Substitutions in a nanobody directed at a Neisseria phage-associated protein

The surface that this nanobody (VHH) covers on its target, a phage-associated protein from Neisseria, consists mostly of β-strands, together with some adjoining loops. None of the structures or effects described here comes from experiment; all are computational predictions.

Target sequence: MIDKQTFLQAFIVHLQVNQIPFKEKSDHIHLSQSNQRFFLEMIAYENGTFETLITDLGNGSFAKREQGEWVDANDLKARLLSYQDILNKAR

Starting nanobody sequence: EVQLVESGGGLVQPGRSLTLSCAASGFTLSDYLAGWYRQAPGKQRELVAAIFDEGTIYADSVKGRFTISRDNAKNSIYLQMNSLRPEDTALYYCAAFGGYLNIEAYWGQGTQVTVSS

Predicted structure:
């Protein structure tokens, strides 16, 4: 709990360095990333939870929908990397 | 309660233009990724264009000819279709899906665009 804000700020720096669009709100961040096939949204909450939605733009369905908990900034980065792998592998 | 309603379809000659409109009711369209899809007979439905706060996405086959836009005050999106070709003939659907806490998908019934000489 005490370090969640610090971890979110570290994650924001990662998004900034990698030029990933995001919006910062009082208790969460919402990032998005897309290509011509997939649209990724990931929300990381200050309370240590997250939500992810990957939309298959080709057919308007959901390729992935995930909710859970995150523990630190490295956990958030690892989750994002796994989602980016989905975007990079055409389905 | 919840509706997406497309309009503006029709029969046009190749090289001409059309503007499609999609009005949403019962929800706020700007909270969603919204877009236009099309389906020709015997083919799979395909993405034409999509819009979200951070940008737009276009199918390669329509880049440079079609432009998606949004008017939040009218709770609507639009598709400007220029330089129409016979292969653009399809039923065009408006859709909204994704967004904060909104994981539902909404689809309109479609508006027919027929491009024929």

Residues are numbered sequentially along each chain, not by an antibody scheme. All substitutions are in the binder, and each variant is built on, and compared with, the best design so far.

The first variant combines p.Leu33Tyr in CDR1 with p.Tyr58Thr in CDR2. Leu33 rests against target Phe39 and Leu57, while Tyr58 only grazes target Gln36. With both substitutions, the binder is predicted to bind less tightly. No reliable binding geometry emerges; tyrosine may fit poorly at position 33, but the two effects cannot be separated.

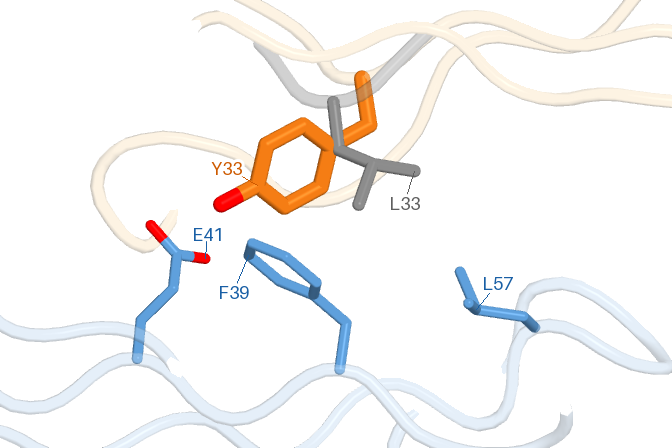
The p.Leu33Tyr site beside target Phe39, Glu41 and Leu57, with the old side chain gray, the new one orange and target residues blue. The close-ups each come from a single predicted structure, whose polar contacts are dashed; some don't hold up in repeat predictions, and the text doesn't count them.

The substitution p.Glu104Arg reverses the charge of a CDR3 residue that lightly touches target Phe62. Provided it is present, the binder's hold is expected to tighten. The arginine is equally peripheral, while elsewhere binder Tyr37 gains contact with target Gly60 and binder Asp60 loses a hydrogen bond to target Gln36. These contacts do not clearly explain the gain. Arg104 is carried forward.

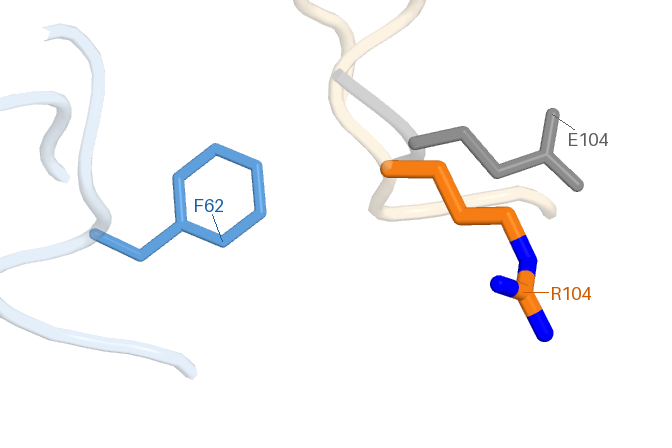
The p.Glu104Arg site beside target Phe62.

In CDR3, p.Ile103Val shortens a residue that lies against target Leu53, Phe62 and Arg65 and whose backbone hydrogen-bonds to that arginine. After this change, the computed affinity is lower. Valine loses the hydrogen bond, and both it and binder Phe97 lose contact with target Phe62, suggesting that the smaller side chain underfills the site.

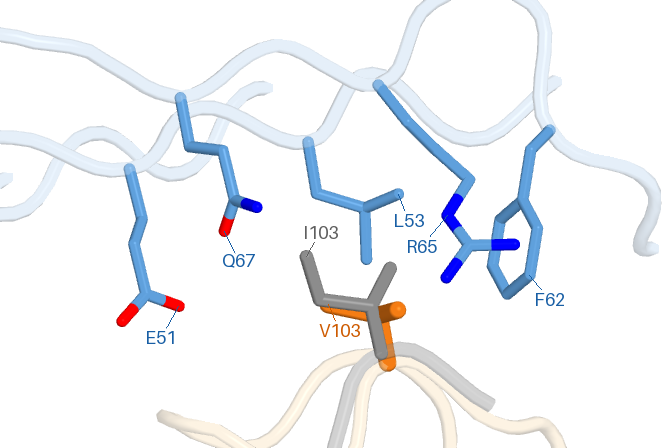
The p.Ile103Val site with target Leu53, Phe62 and Arg65.

Also in CDR3, p.Phe97Arg replaces a ring that sits on target Thr55, Gly60 and Phe62. Upon this substitution, the complex is predicted to form far less readily. The binder cannot be placed with confidence; a flexible, charged side chain is probably a poor replacement for a flat, nonpolar one here.

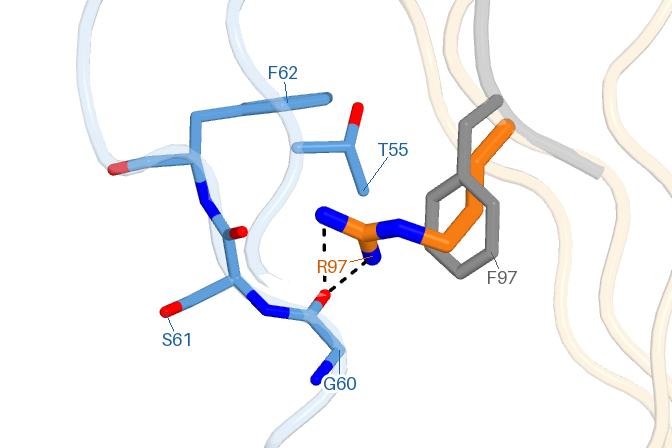
The p.Phe97Arg site with target Thr55, Gly60 and Phe62.

The next variant carries p.Leu33Met, p.Gly99His and p.Ile103His. Leu33 and Ile103 make the contacts already described, and Gly99 in CDR3 skims target Glu41, Ile43, Glu51 and Leu53. With all three, the modelled binder appears to bind less tightly. Its position on the target is uncertain, and no single substitution can be blamed.

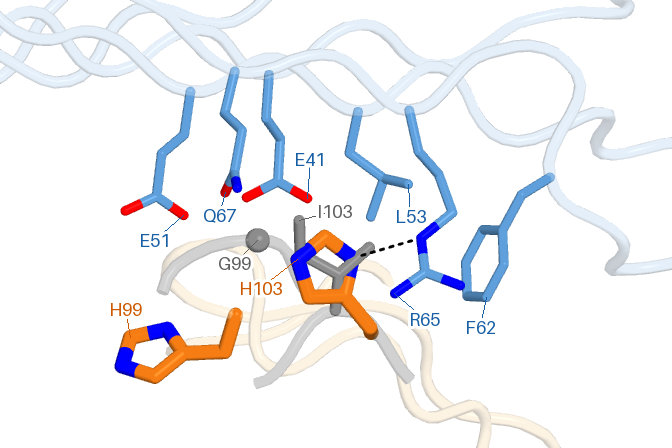
The p.Ile103His and p.Gly99His sites with target Glu41, Glu51, Leu53 and Arg65.

The substitution p.Leu33Ala trims the side chain that spans target Phe39 and Leu57. Provided alanine is present, the hold is expected to loosen. It reaches only Phe39, and binder Tyr37 and Phe97 lose contact with target Gly60 and Phe62, respectively. Binder Glu54 gains a hydrogen bond to target Ser32 and binder Ile57 meets target Gln36, but these apparently do not offset the lost nonpolar packing.

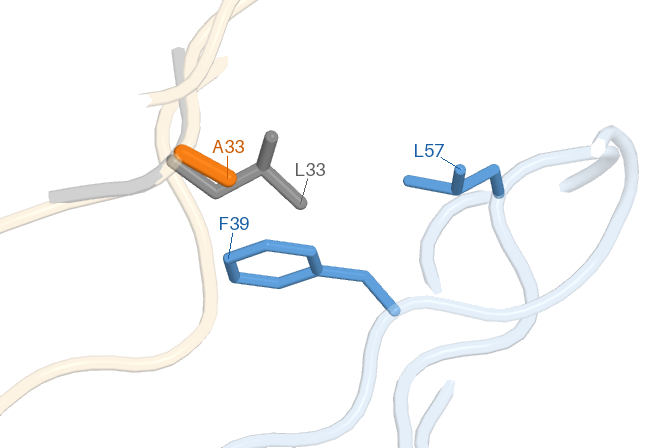
The p.Leu33Ala site with target Phe39 and Leu57.

The substitution p.Ile103Phe puts an aromatic ring where isoleucine meets target Leu53, Phe62 and Arg65. After this change, the predicted affinity is higher. Phenylalanine contacts target Glu51, Leu53, Arg65 and Gln67, although the Phe62 contact and the backbone hydrogen bond are absent from this model. Its broad face probably covers the leucine and the aliphatic stems of the polar residues more fully. Phe103 joins Arg104 in the best design so far.

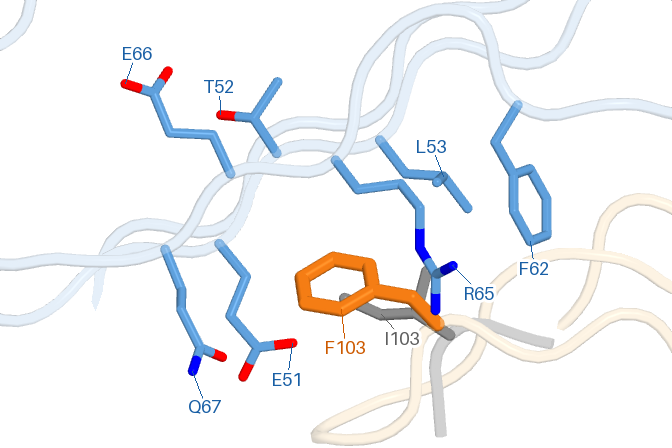
The p.Ile103Phe site with target Glu51, Leu53, Phe62, Arg65 and Gln67.

Another variant combines p.Leu33Met, p.Gly98Thr and p.Gly99Ala. Leu33 now touches target Phe39, Thr55 and Leu57, Gly98 in CDR3 grazes target Glu41 and Leu53, and Gly99 has no consistent partner. Upon these substitutions, the complex is predicted to form more readily. Met33 and Thr98 keep their predecessors' contacts, whereas Ala99 nestles against target Glu41 and Ile43, its backbone hydrogen-bonding to the glutamate. Binder Leu47 meets target Gly58, binder Glu54 engages target Pro21 and Ser32, and binder Leu101 loses a backbone hydrogen bond to target Glu51. Replacing two glycines may steady the loop, although no substitution is isolated. All three are kept.

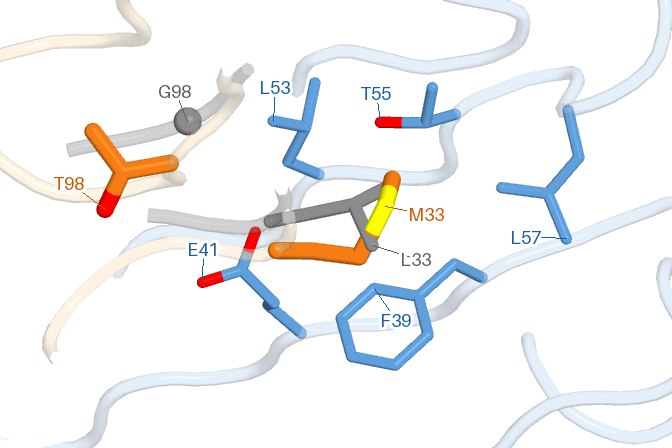
The p.Leu33Met and p.Gly98Thr sites with target Phe39, Glu41, Leu53, Thr55 and Leu57.

The substitutions p.Met33Glu, p.Thr98Glu and p.Tyr100Leu come together. Met33 lies on target Phe39, Thr55 and Leu57, and Thr98 is near target Glu41. Tyr100 in CDR3 leans on target His28, His30 and Ile43, hydrogen-bonding to His28. With these changes, predicted binding is much weaker. No dependable arrangement is found, but charge on a nonpolar patch, repulsion from target Glu41 and loss of the tyrosine ring could each contribute.

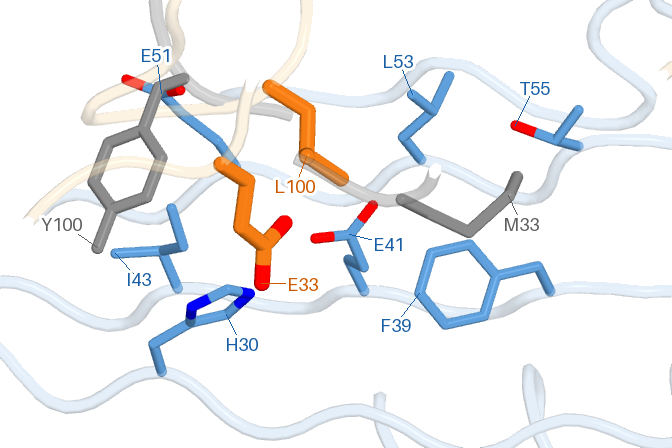
The p.Tyr100Leu and p.Met33Glu sites with target His30, Phe39, Ile43 and Thr55.

In the following variant, p.Thr98Gly and p.Ala99Gly restore the glycines near target Glu41, and p.Phe103Glu replaces a ring now touching target Glu51 to Leu53, Phe62, and Arg65 to Gln67. Provided all three are present, the hold is expected to loosen greatly. Glu103 forms a salt bridge with target Arg65 but otherwise keeps only Phe62, and Gly99 retains its hydrogen bond without the alanine's packing. Binder Met33 and Tyr37 also lose contacts. The lost packing seems to outweigh the salt bridge and new backbone hydrogen bonds elsewhere.

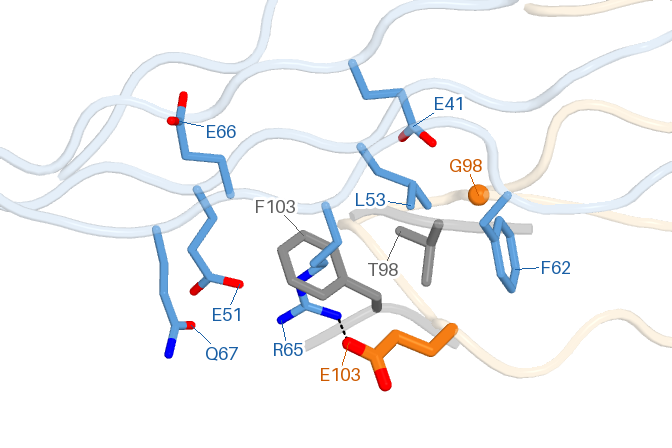
The p.Phe103Glu and p.Thr98Gly sites with target Glu41, Leu53, Phe62 and Arg65.

The substitution p.Asn102Leu alters a CDR3 residue whose backbone hydrogen-bonds to target Glu51. After it, the computed affinity is lower. Leucine touches target Glu51 and Gln67, but the hydrogen bond disappears, and nonpolar contact with these polar residues may be a poor exchange.

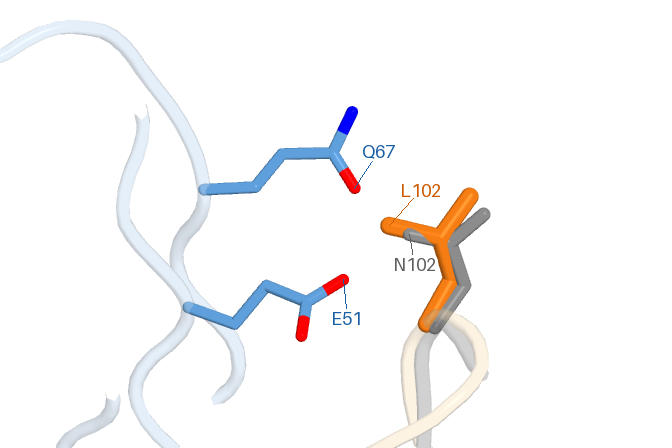
The p.Asn102Leu site with target Glu51 and Gln67.

The pair p.Asn102Glu and p.Phe103Pro changes both that asparagine and the neighbouring ring, which covers target Leu53 and its surroundings. Upon these substitutions, the complex is predicted to form much less readily. Glu102 keeps the backbone bond and adds a salt bridge to target Arg65. Pro103 makes a backbone hydrogen bond to that arginine but covers only target Leu53, Arg65 and Gln67, and binder Glu54 loses its bond to target Ser32. Reduced coverage is a plausible cause, though the glutamate may contribute.

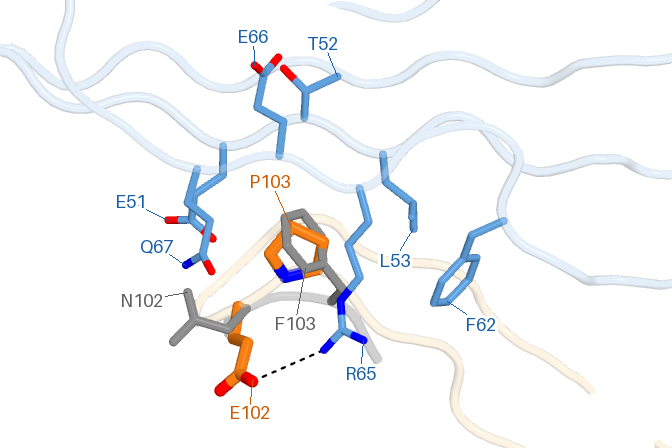
The p.Phe103Pro and p.Asn102Glu sites with target Glu51, Leu53, Arg65 and Gln67.

Next, p.Ser30Tyr changes a CDR1 residue that brushes target Lys23, and p.Tyr100Asn replaces the ring on target His28, His30 and Ile43. With both, the modelled binder appears to bind far less tightly. Tyr30 engages target Lys23, which also gains a salt bridge with binder Asp31. However, Asn100 reaches neither histidine, and binder Leu47 and Ala99 lose contact with target Gly58 and Ile43, respectively. Losing the Tyr100 interactions probably costs more than CDR1 gains.

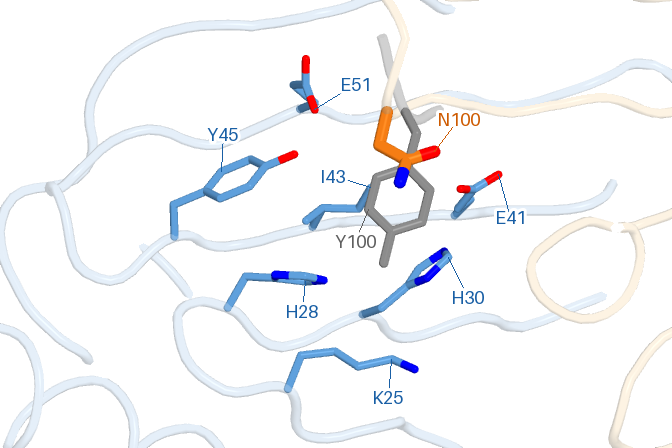
The p.Tyr100Asn site with target His28, His30, Ile43 and Tyr45.

The substitutions p.Thr98Ala, p.Ala99Glu and p.Ala105Met all fall in CDR3. Thr98 skims target Glu41 and Leu53, Ala99 sits against target Glu41 and Ile43, and Ala105 touches target Phe62. Provided these are present, the hold is expected to loosen sharply. The binding geometry is unresolved; a glutamate beside target Glu41 may be repelled, and methionine may crowd target Phe62.

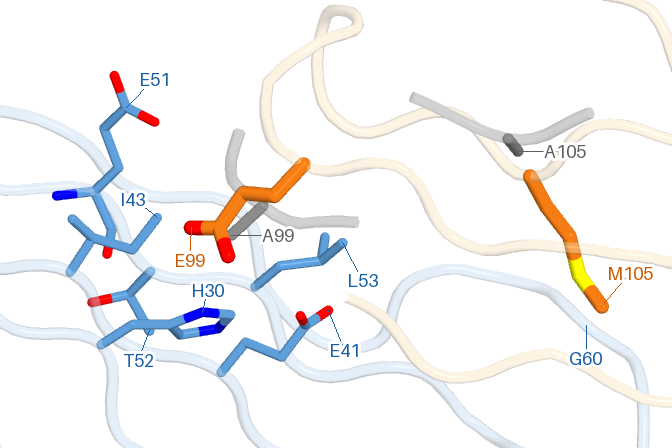
The p.Ala99Glu and p.Ala105Met sites with target Glu41, Ile43, Glu51 and Gly60.

Together, p.Ala99Gly and p.Phe103Ile restore the starting residues at the positions facing target Glu41 and Ile43, and target Leu53 and Arg65, respectively. After these reversions, the predicted affinity is much lower. No trustworthy placement is obtained, but the result is consistent with the methyl group, the ring or both supplying useful packing.

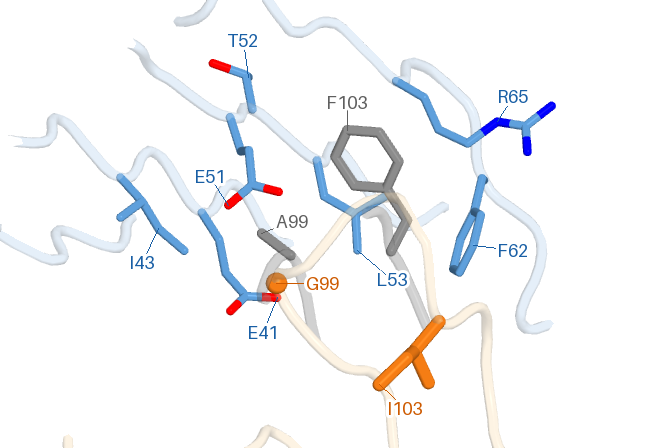
The p.Phe103Ile and p.Ala99Gly sites, with the variant laid onto the earlier design's pose, near target Glu41, Ile43, Leu53 and Arg65.

In CDR1, p.Asp31Glu and p.Tyr32Phe are conservative changes to residues with no persistent target contact. Upon these substitutions, the complex is predicted to form more readily. Neither new residue engages the target, although binder Tyr58 gains a backbone hydrogen bond to target Gln36 and binder Ala99 reaches target Leu53. The effect may be indirect, and its cause is unclear. Both substitutions are carried forward.

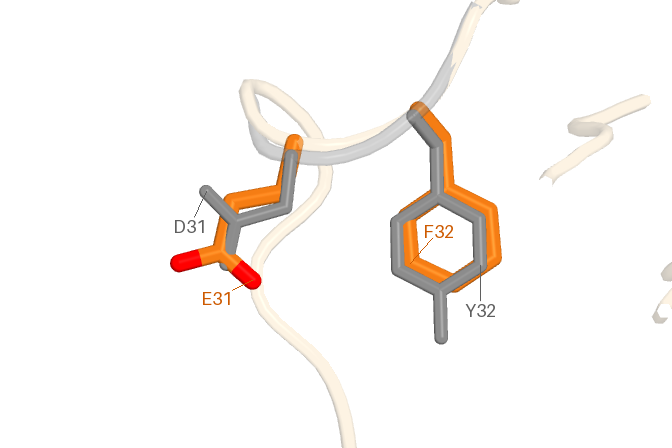
The p.Asp31Glu and p.Tyr32Phe sites, with no target residue near enough to be drawn.

The substitution p.Phe103Leu puts a branched aliphatic side chain where the ring touches target Glu51, Thr52, Leu53, Phe62, Arg65 and Gln67. With leucine, the binder is predicted to bind far less tightly. It contacts target Leu53 and Gln67 and makes a backbone hydrogen bond to target Arg65. Binder Glu54 and Tyr58 lose their hydrogen bonds, and Ala99 loses target Leu53. This isolated change suggests that hydrophobicity alone cannot replace the ring's breadth.

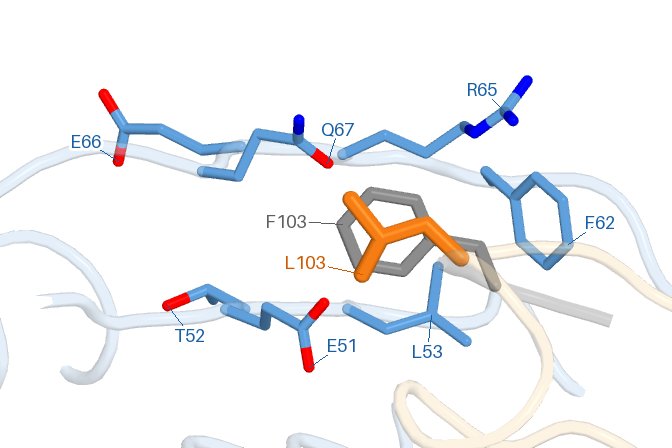
The p.Phe103Leu site with target Glu51, Thr52, Leu53, Phe62, Arg65 and Gln67.

The best design overall carries p.Asp31Glu, p.Tyr32Phe, p.Leu33Met, p.Gly98Thr, p.Gly99Ala, p.Ile103Phe and p.Glu104Arg. It is predicted to bind far better than the starting nanobody, and its interface is modelled with confidence.

Final nanobody sequence: EVQLVESGGGLVQPGRSLTLSCAASGFTLSEFMAGWYRQAPGKQRELVAAIFDEGTIYADSVKGRFTISRDNAKNSIYLQMNSLRPEDTALYYCAAFTAYLNFRAYWGQGTQVTVSS

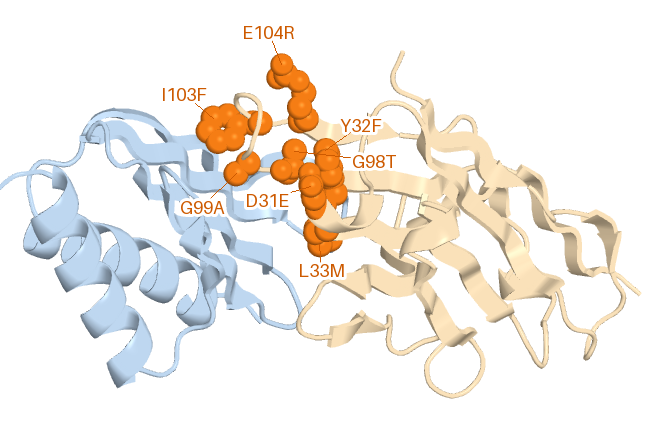
The whole final complex, with the target pale blue, the binder pale orange and side chains that differ from the start shown as orange spheres.

Against this target, the predictions favor a CDR3 that lays aromatic rings across the strands. The clearest case is Phe103, over target Leu53, Phe62, Arg65 and their neighbours. Phe97 on target Thr55 and Gly60 is also favored, as is Tyr100 on target His28, His30 and Ile43, although the tyrosine is only ever replaced alongside other changes. Position 33 suits leucine or methionine, nonpolar and long enough to span target Phe39 and Leu57, and position 99 appears to suit a small residue such as alanine, its backbone bonded to target Glu41. Arg104 and the Glu31–Phe32 pair are favored despite little direct contact. Unchanged residues complete the modelled interface: framework Tyr37 and Leu47 hold the target loop around Leu57 and Gly58, while in CDR2 Phe52 meets target Phe39 and Asp53 pairs with target Lys23.

The predictions disfavor shrinking position 33 to alanine, replacing Phe103 with a smaller side chain, and placing arginine at 97 or leucine at 102. They also disfavor combinations that put glutamate at 33, 98 or 99, or that give up aromatic packing while gaining a salt bridge.